Researcher: The starting design is a nanobody against a glutaredoxin family protein from Synechococcaceae, with both chains numbered sequentially.

Target: MALTLVLFSRTGCCLCQQLEQRLRRLELPWPLEVRRIDADPALRLRYDLEVPVLAAADPGSGGWRDLPRPSPRLQGEALGRWLERAMATAAQARLGPPSSD

Nanobody: QVQLQESGGGVVGPGGSLRLACAFSGRTSGIIVLAWFRQTPGEERDFVAAILLDPPRTSYGDFVEGRFTITRDNAKNTVNLQMNFLKPEDTADYYCAALVLRGGTYFTYYWGQGTQVTVSS

The two are predicted to dock like this:
Amino acid sequence: MALTLVLFSRTGCCLCQQLEQRLRRLELPWPLEVRRIDADPALRLRYDLEVPVLAAADPGSGGWRDLPRPSPRLQGEALGRWLERAMATAAQARLGPPSSD
Amino acid sequence: QVQLQESGGGVVGPGGSLRLACAFSGRTSGIIVLAWFRQTPGEERDFVAAILLDPPRTSYGDFVEGRFTITRDNAKNTVNLQMNFLKPEDTADYYCAALVLRGGTYFTYYWGQGTQVTVSS
């Protein structure tokens, strides 16, 4: 239930800084966690050419799923509503690995 | 789903060498990166080294300064860390980790229990 909104970012990424600022101006119902990929090559390999990337994370399991990219035109309340839909979709997918066997 | 077991830690003098090994097993499909991190008490884990499985590529934390080498042995399902010219500041618990992608959309790390490296001055 208590998902975290994650923003994968890197040093020197102007688009990452802009999206972070847009998100921090909103009253989000989830915590926002900025995760920098600079010192984590597993994350750099996945995200270096993709940042900024939004994700829904389960703090209990430590796992996450990427979210779709919001249009750059979405701002303010429209961005907030878009995020609520994206996070609800991620929550319905039940974070965590599928049960094996 | 992925089990990781480290070995090879111990006590060594400054300038010495150690070789860490990590055996991985279980549902190993979907592993995209194998890595080593280290941690001292009260601090966050530091990245040490990683190997991307496809395409093959390695990366190291800045503090490594060419002293460590990560290698993979596919036949043995192990990833190794050769550590040379050890310094007291390398003293830490060393953890093996696997970044796994499931179903094309779900990412998680699996971690071993750690192996202690102590470099006594």

How does it sit?

Modeller: It has no reliable placement, so its contacts are unknown. Every structure and effect here is computed, with each effect reflecting a prediction of the interface rather than a measurement.

Researcher: What does A50L/F107K do, in CDR2 and CDR3?

Modeller: Neither old residue has a known partner. Computed binding goes down, and the placement stays too uncertain to explain why.

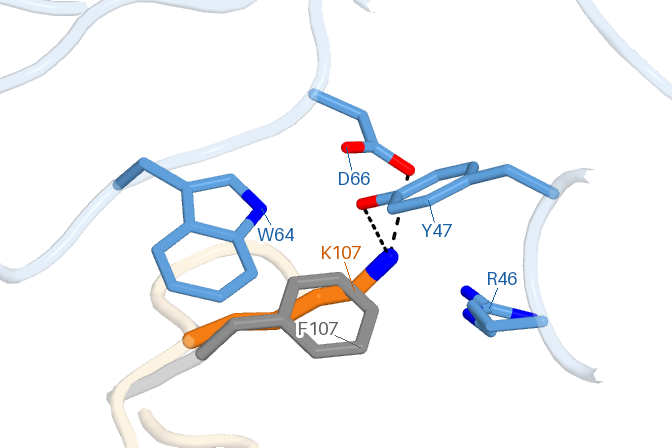
F107K near target Arg46, Tyr47, Trp64 and Asp66, with the old side chain gray, the new one orange and the target blue. Only one of the repeated predictions is pictured each time, with dashes for its possible hydrogen bonds; the text follows the consensus of the predictions, so the two can differ.

Researcher: And R102T/Y106R, both in CDR3?

Modeller: Again the original contacts are unknown. The predicted effect is negative, with no dependable pose to interpret.

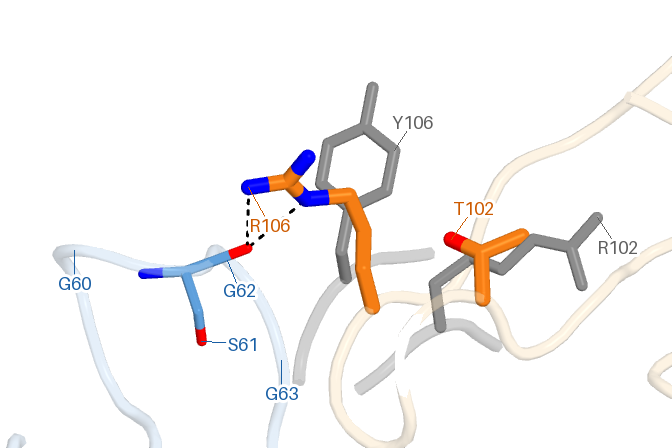
R102T/Y106R near target Gly60 to Gly63, with the old binder overlaid on the new pose.

Researcher: What about S59T/T105I?

Modeller: These CDR2 and CDR3 residues have no established contacts. The pair is predicted to be tolerated, but the nanobody remains unplaced and the baseline stays.

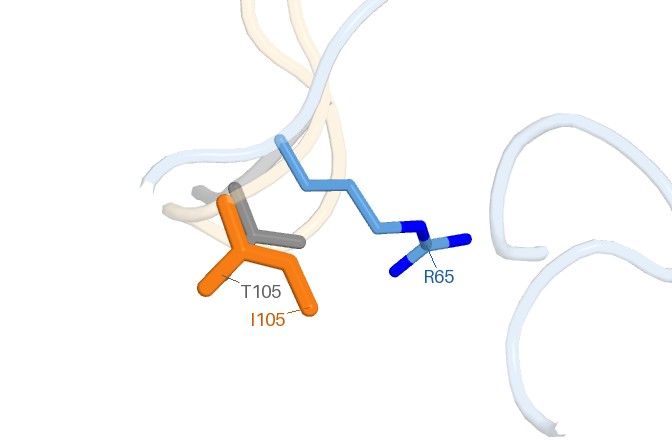
T105I beside target Arg65.

Researcher: How does A50K/Y109V fare?

Modeller: Neither Ala50 nor CDR3's Tyr109 has an assigned partner. Computed binding is about level and the pose unresolved, so the pair is not kept.

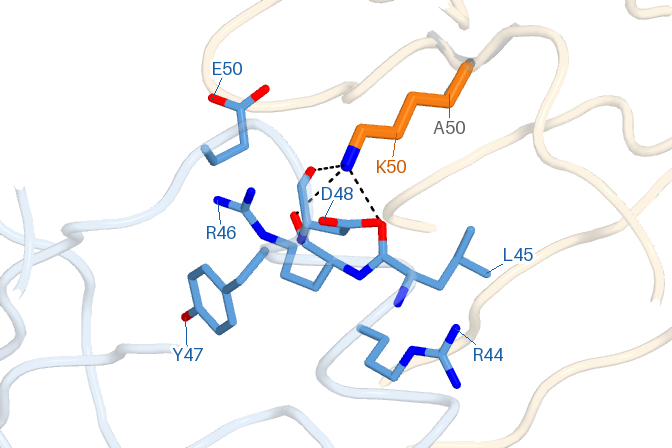
A50K near target Arg44 to Asp48 and Glu50, with the old binder overlaid on the new pose.

Researcher: And Y106N alone?

Modeller: What Tyr106 touches is unclear. The modelled interaction gets weaker. The ring may be useful, though no trustworthy pose shows how.

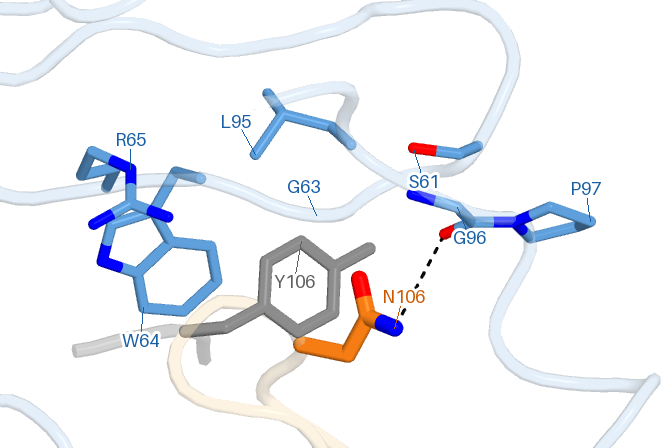
Y106N near target Ser61, Gly63, Trp64 and Arg65.

Researcher: What happens with F107Q/Y109W?

Modeller: Both CDR3 aromatics start without defined contacts. Computed binding goes up, and this variant becomes the baseline, now with a credible pose. Gln107 hydrogen-bonds to target Arg46 and Asp66, rests against Trp64 and pairs backbone to backbone with it. Trp109 lies against target Ala42 and Trp64. Glutamine's amide can both donate and accept hydrogen bonds, which plausibly suits oppositely charged neighbours, while tryptophan offers a broad nonpolar face. Their contributions cannot be separated.

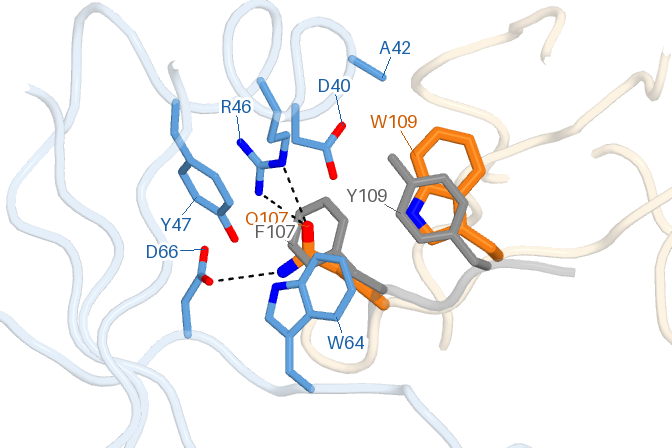
F107Q/Y109W among target Ala42, Arg46, Tyr47, Trp64 and Asp66.

Researcher: What about L52V/L99Q?

Modeller: Leu52 in CDR2 touches target Leu45, and Leu99 in CDR3 touches Arg46 and Trp64. The pair is predicted to be severely damaging, and the pose becomes unreliable. Shortening one leucine and making the other polar probably undermines nonpolar packing, though either could dominate.

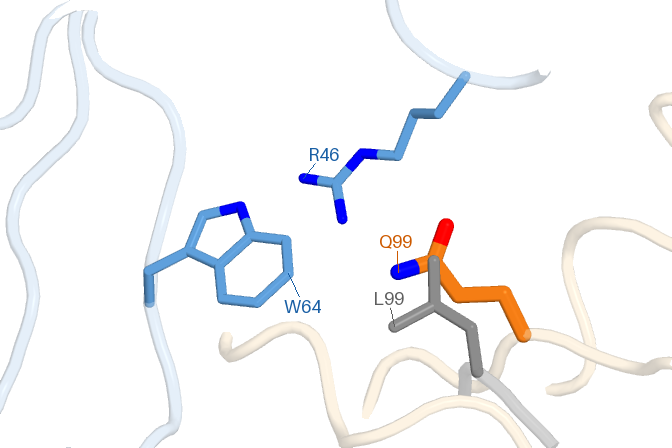
L99Q beside target Arg46 and Trp64.

Researcher: And V33L, in CDR1?

Modeller: Val33 only grazes target Ala42. The modelled interaction gets stronger, so the mutation is kept. Leu33 nestles against Ala42 and Leu45 on a target helix, while binder Ala50 loses contact with Ala42. The longer side chain likely fills space that valine cannot reach.

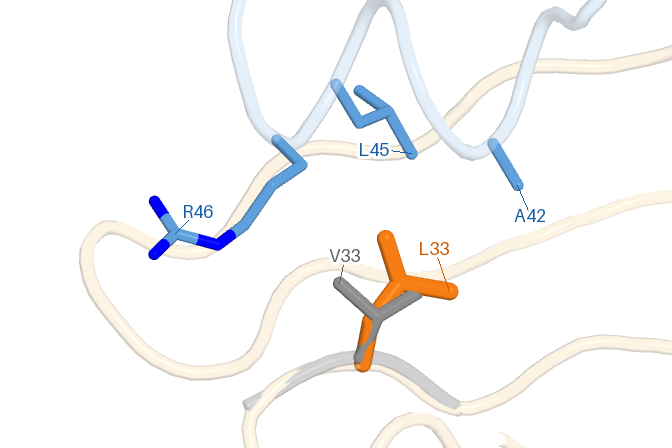
V33L beside target Ala42, Leu45 and Arg46.

Researcher: What does Y106F/T108L do?

Modeller: Tyr106 hydrogen-bonds to target Ser61 and the Gly63 backbone, and leans on Gly63 and Trp64. Thr108 skims Ser61 to Gly63. The predicted effect is positive, and both join the baseline. Phe106 gives up those hydrogen bonds but spreads across target Asp58, Gly63, Trp64 and Arg65. Leu108 remains peripheral, and binder Leu99 loses contact with Arg46. Dropping the hydroxyl may let the ring seat better, but that change is not isolated.

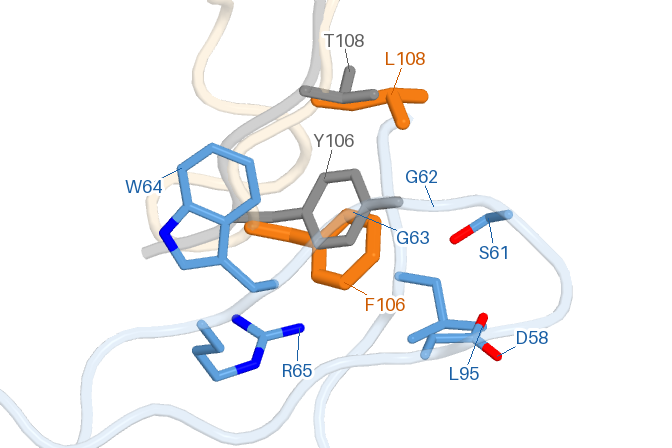
Y106F/T108L near target Asp58 and Ser61 to Arg65.

Researcher: And T105G?

Modeller: Thr105 lies against target Arg65 and hydrogen-bonds to it. The mutation is predicted to be advantageous and is carried forward. Gly105 only brushes Trp64 and Arg65, but the backbone of binder Gly104 now bonds to Arg65, and Phe106 trades target Gly63 for Leu3 and Arg94. Glycine's flexibility probably lets the loop settle, outweighing threonine's own contacts.

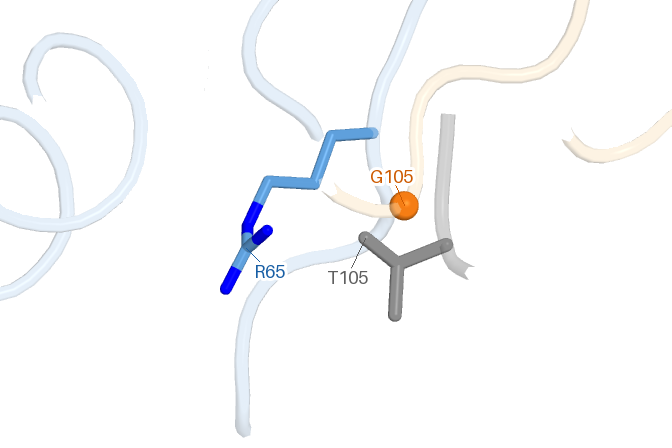
T105G beside target Arg65.

Researcher: How about L99S/F106I?

Modeller: Leu99 touches target Trp64, and Phe106 contacts Leu3, Asp58, Trp64, Arg65 and Arg94. Computed binding goes down sharply, and no dependable pose remains. Both replacements are smaller, so lost packing around Trp64 is a likely cause.

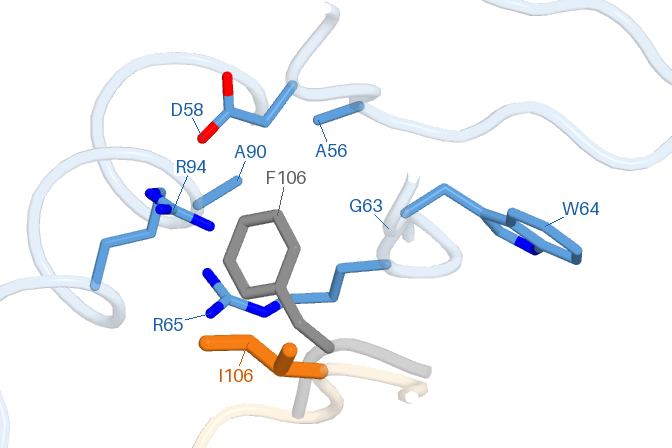
F106I near target Asp58, Trp64, Arg65 and Arg94.

Researcher: What comes of G104E/G105Y?

Modeller: Gly104 makes the backbone bond to target Arg65, while Gly105 has only glancing contacts. The modelled interaction gets much weaker. Glu104 pairs with the backbone of target Arg94, and Tyr105 bonds through its backbone to Arg65 while lying along Arg94 and Gly96 to Pro98. Despite further new contacts, Phe106 loses Arg94, and Gln107 loses a hydrogen bond it makes to target Tyr47 in the baseline. The added side chains seem to pull the loop from its preferred shape.

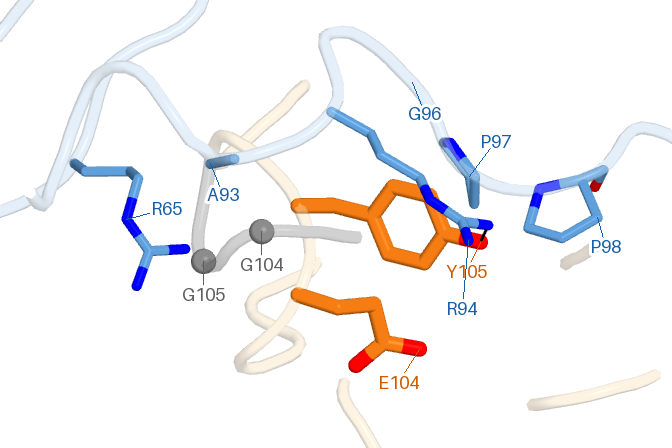
G104E/G105Y near target Arg65, Arg94 and Gly96 to Pro98.

Researcher: And L53M, in CDR2?

Modeller: Leu53 has no consistent target partner. Computed binding is essentially unchanged, so the baseline stands. Met53 finds no partner either, and a new hydrogen bond from binder Arg57 to the target Leu45 backbone brings no evident benefit.

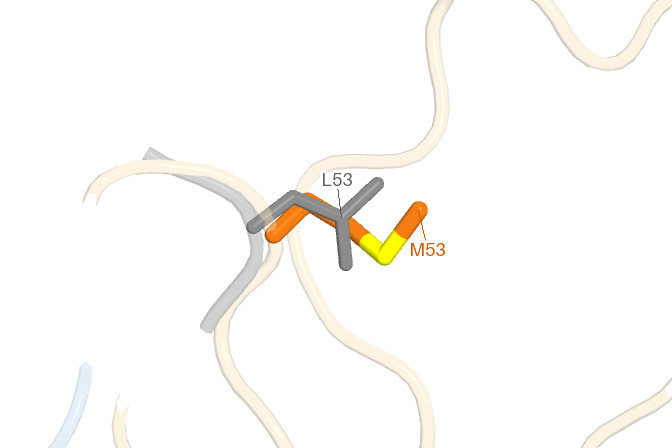
L53M, with no target residue close enough to draw.

Researcher: What about its neighbour, D54R?

Modeller: Asp54 also makes no lasting target contact. The predicted effect is negative. Arg54 gains nothing, while Phe106 loses target Leu3 and Gln107 its bond to Tyr47. The charge reversal may act indirectly, but the contacts do not show how.

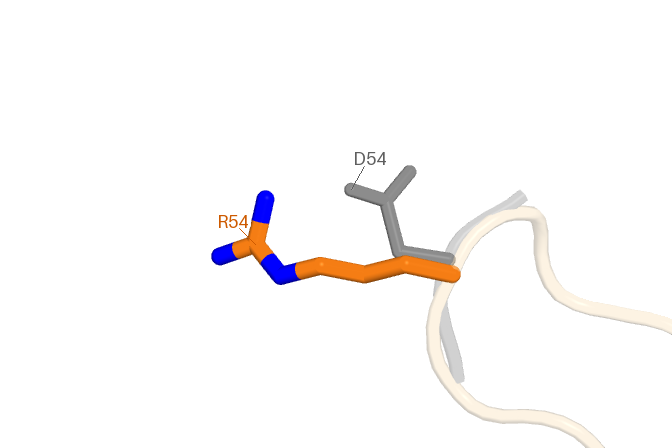
D54R, with no target residue near enough to show.

Researcher: How does G105Y/F106V fare?

Modeller: Gly105 skims target Trp64 and Arg65, and Phe106 occupies the patch between Leu3, Trp64 and Arg94. Computed binding drops steeply. Tyr105 rests on Arg65, Val106 touches just Gly63 and Leu95, and binder Gly104 loses its bond to Arg65. Valine is probably too small to replace the ring, and tyrosine may also distort the loop.

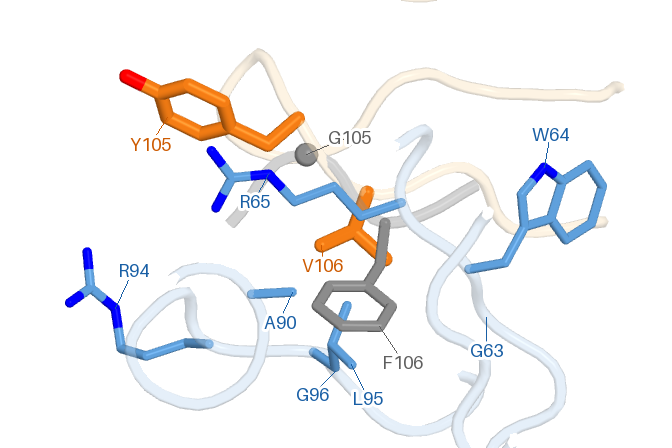
G105Y/F106V near target Gly63, Trp64, Arg65, Arg94 and Leu95.

Researcher: And G105W/F106Y?

Modeller: From the same glancing glycine and well-packed phenylalanine, the predicted effect is strongly negative. The pose shifts: Trp105 takes over Phe106's patch, and Tyr106 moves to target Arg46 and Trp64, hydrogen-bonding to both. Binder Ile32 loses Arg46, framework Phe47 loses Ala42, and the backbone bond to Arg65 passes from Gly104 to Gly103. Tryptophan's extensive contacts apparently come at the expense of the wider fit.

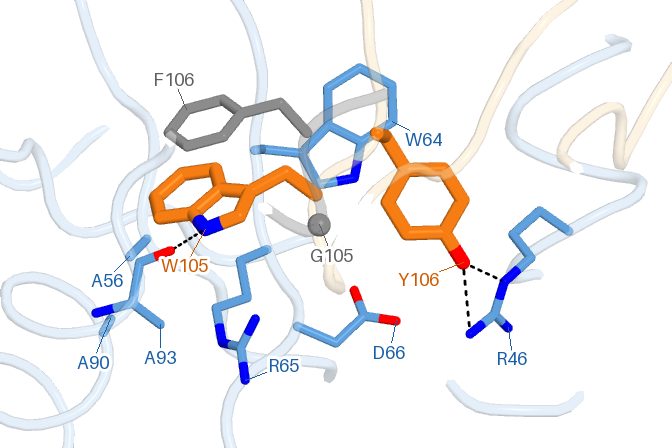
G105W/F106Y near target Arg46, Trp64, Arg65 and Ala93, with the old binder overlaid on the new pose.

Researcher: What does F106M/Q107E do?

Modeller: Phe106 fills its usual patch, and Gln107 hydrogen-bonds to target Arg46, Tyr47 and Asp66. The modelled interaction gets far weaker. Met106 touches only Gly63. Glu107 keeps the Trp64 contacts and forms a salt bridge with Arg46, but sits close to the like-charged Asp66. Arg46 also swaps binder Ile32 for Leu99. Repulsion and lost ring packing could both contribute.

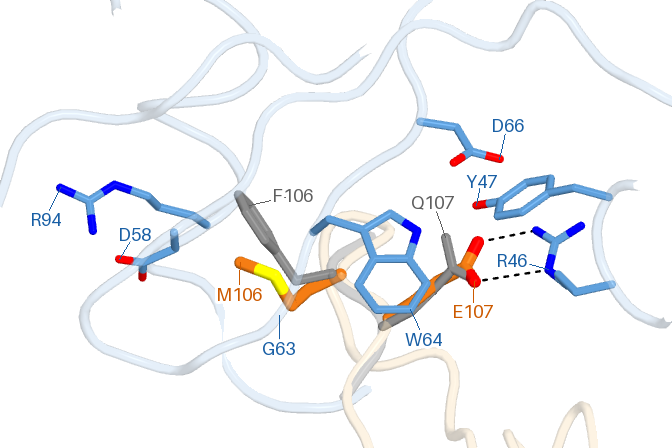
F106M/Q107E among target Arg46, Tyr47, Gly63, Trp64 and Asp66.

Researcher: Which design comes out best overall?

Modeller: The one carrying V33L/T105G/Y106F/F107Q/T108L/Y109W. Its computed binding is far above the start's, and its interface is confidently predicted.

Final design: QVQLQESGGGVVGPGGSLRLACAFSGRTSGIILLAWFRQTPGEERDFVAAILLDPPRTSYGDFVEGRFTITRDNAKNTVNLQMNFLKPEDTADYYCAALVLRGGGFQLWYWGQGTQVTVSS

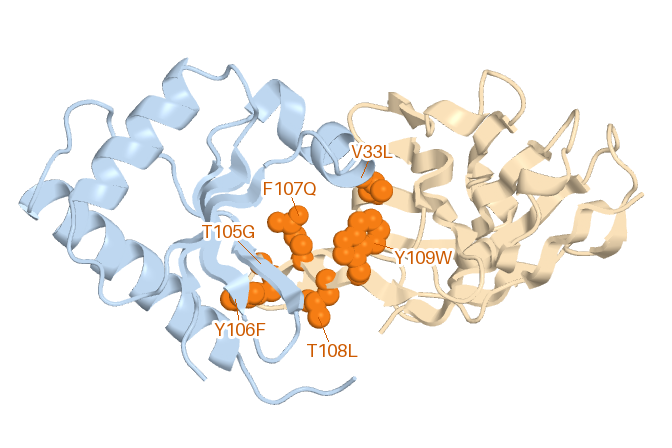
The whole final complex, with the target pale blue, the binder pale orange and side chains that differ from the start as orange spheres.

Researcher: So what does this target want from a binder?

Modeller: The predictions favor a CDR3 gathered around target Trp64: leucine at 99, phenylalanine at 106, tryptophan at 109, and a neutral glutamine at 107 bridging Arg46, Tyr47 and Asp66. Glycines at 104 and 105 appear to let the backbone meet Arg65.

They also favor nonpolar cover for the target helix, with binder Leu33 and Leu52, alongside Ser59, against Leu45, Ile32 against Arg46, and Phe47 against Pro41 and Ala42. Binder Arg27 adds a salt bridge to target Asp101, though no variant probes it.

They disfavor arginine at 54, bulky aromatics at 105, losing the ring at 106, smaller or polar replacements for Leu52 and Leu99, and a negative charge at 107. Most of those warnings come from paired mutations, so individual blame is uncertain. Added contacts seem to help only when the rest of the interface stays seated.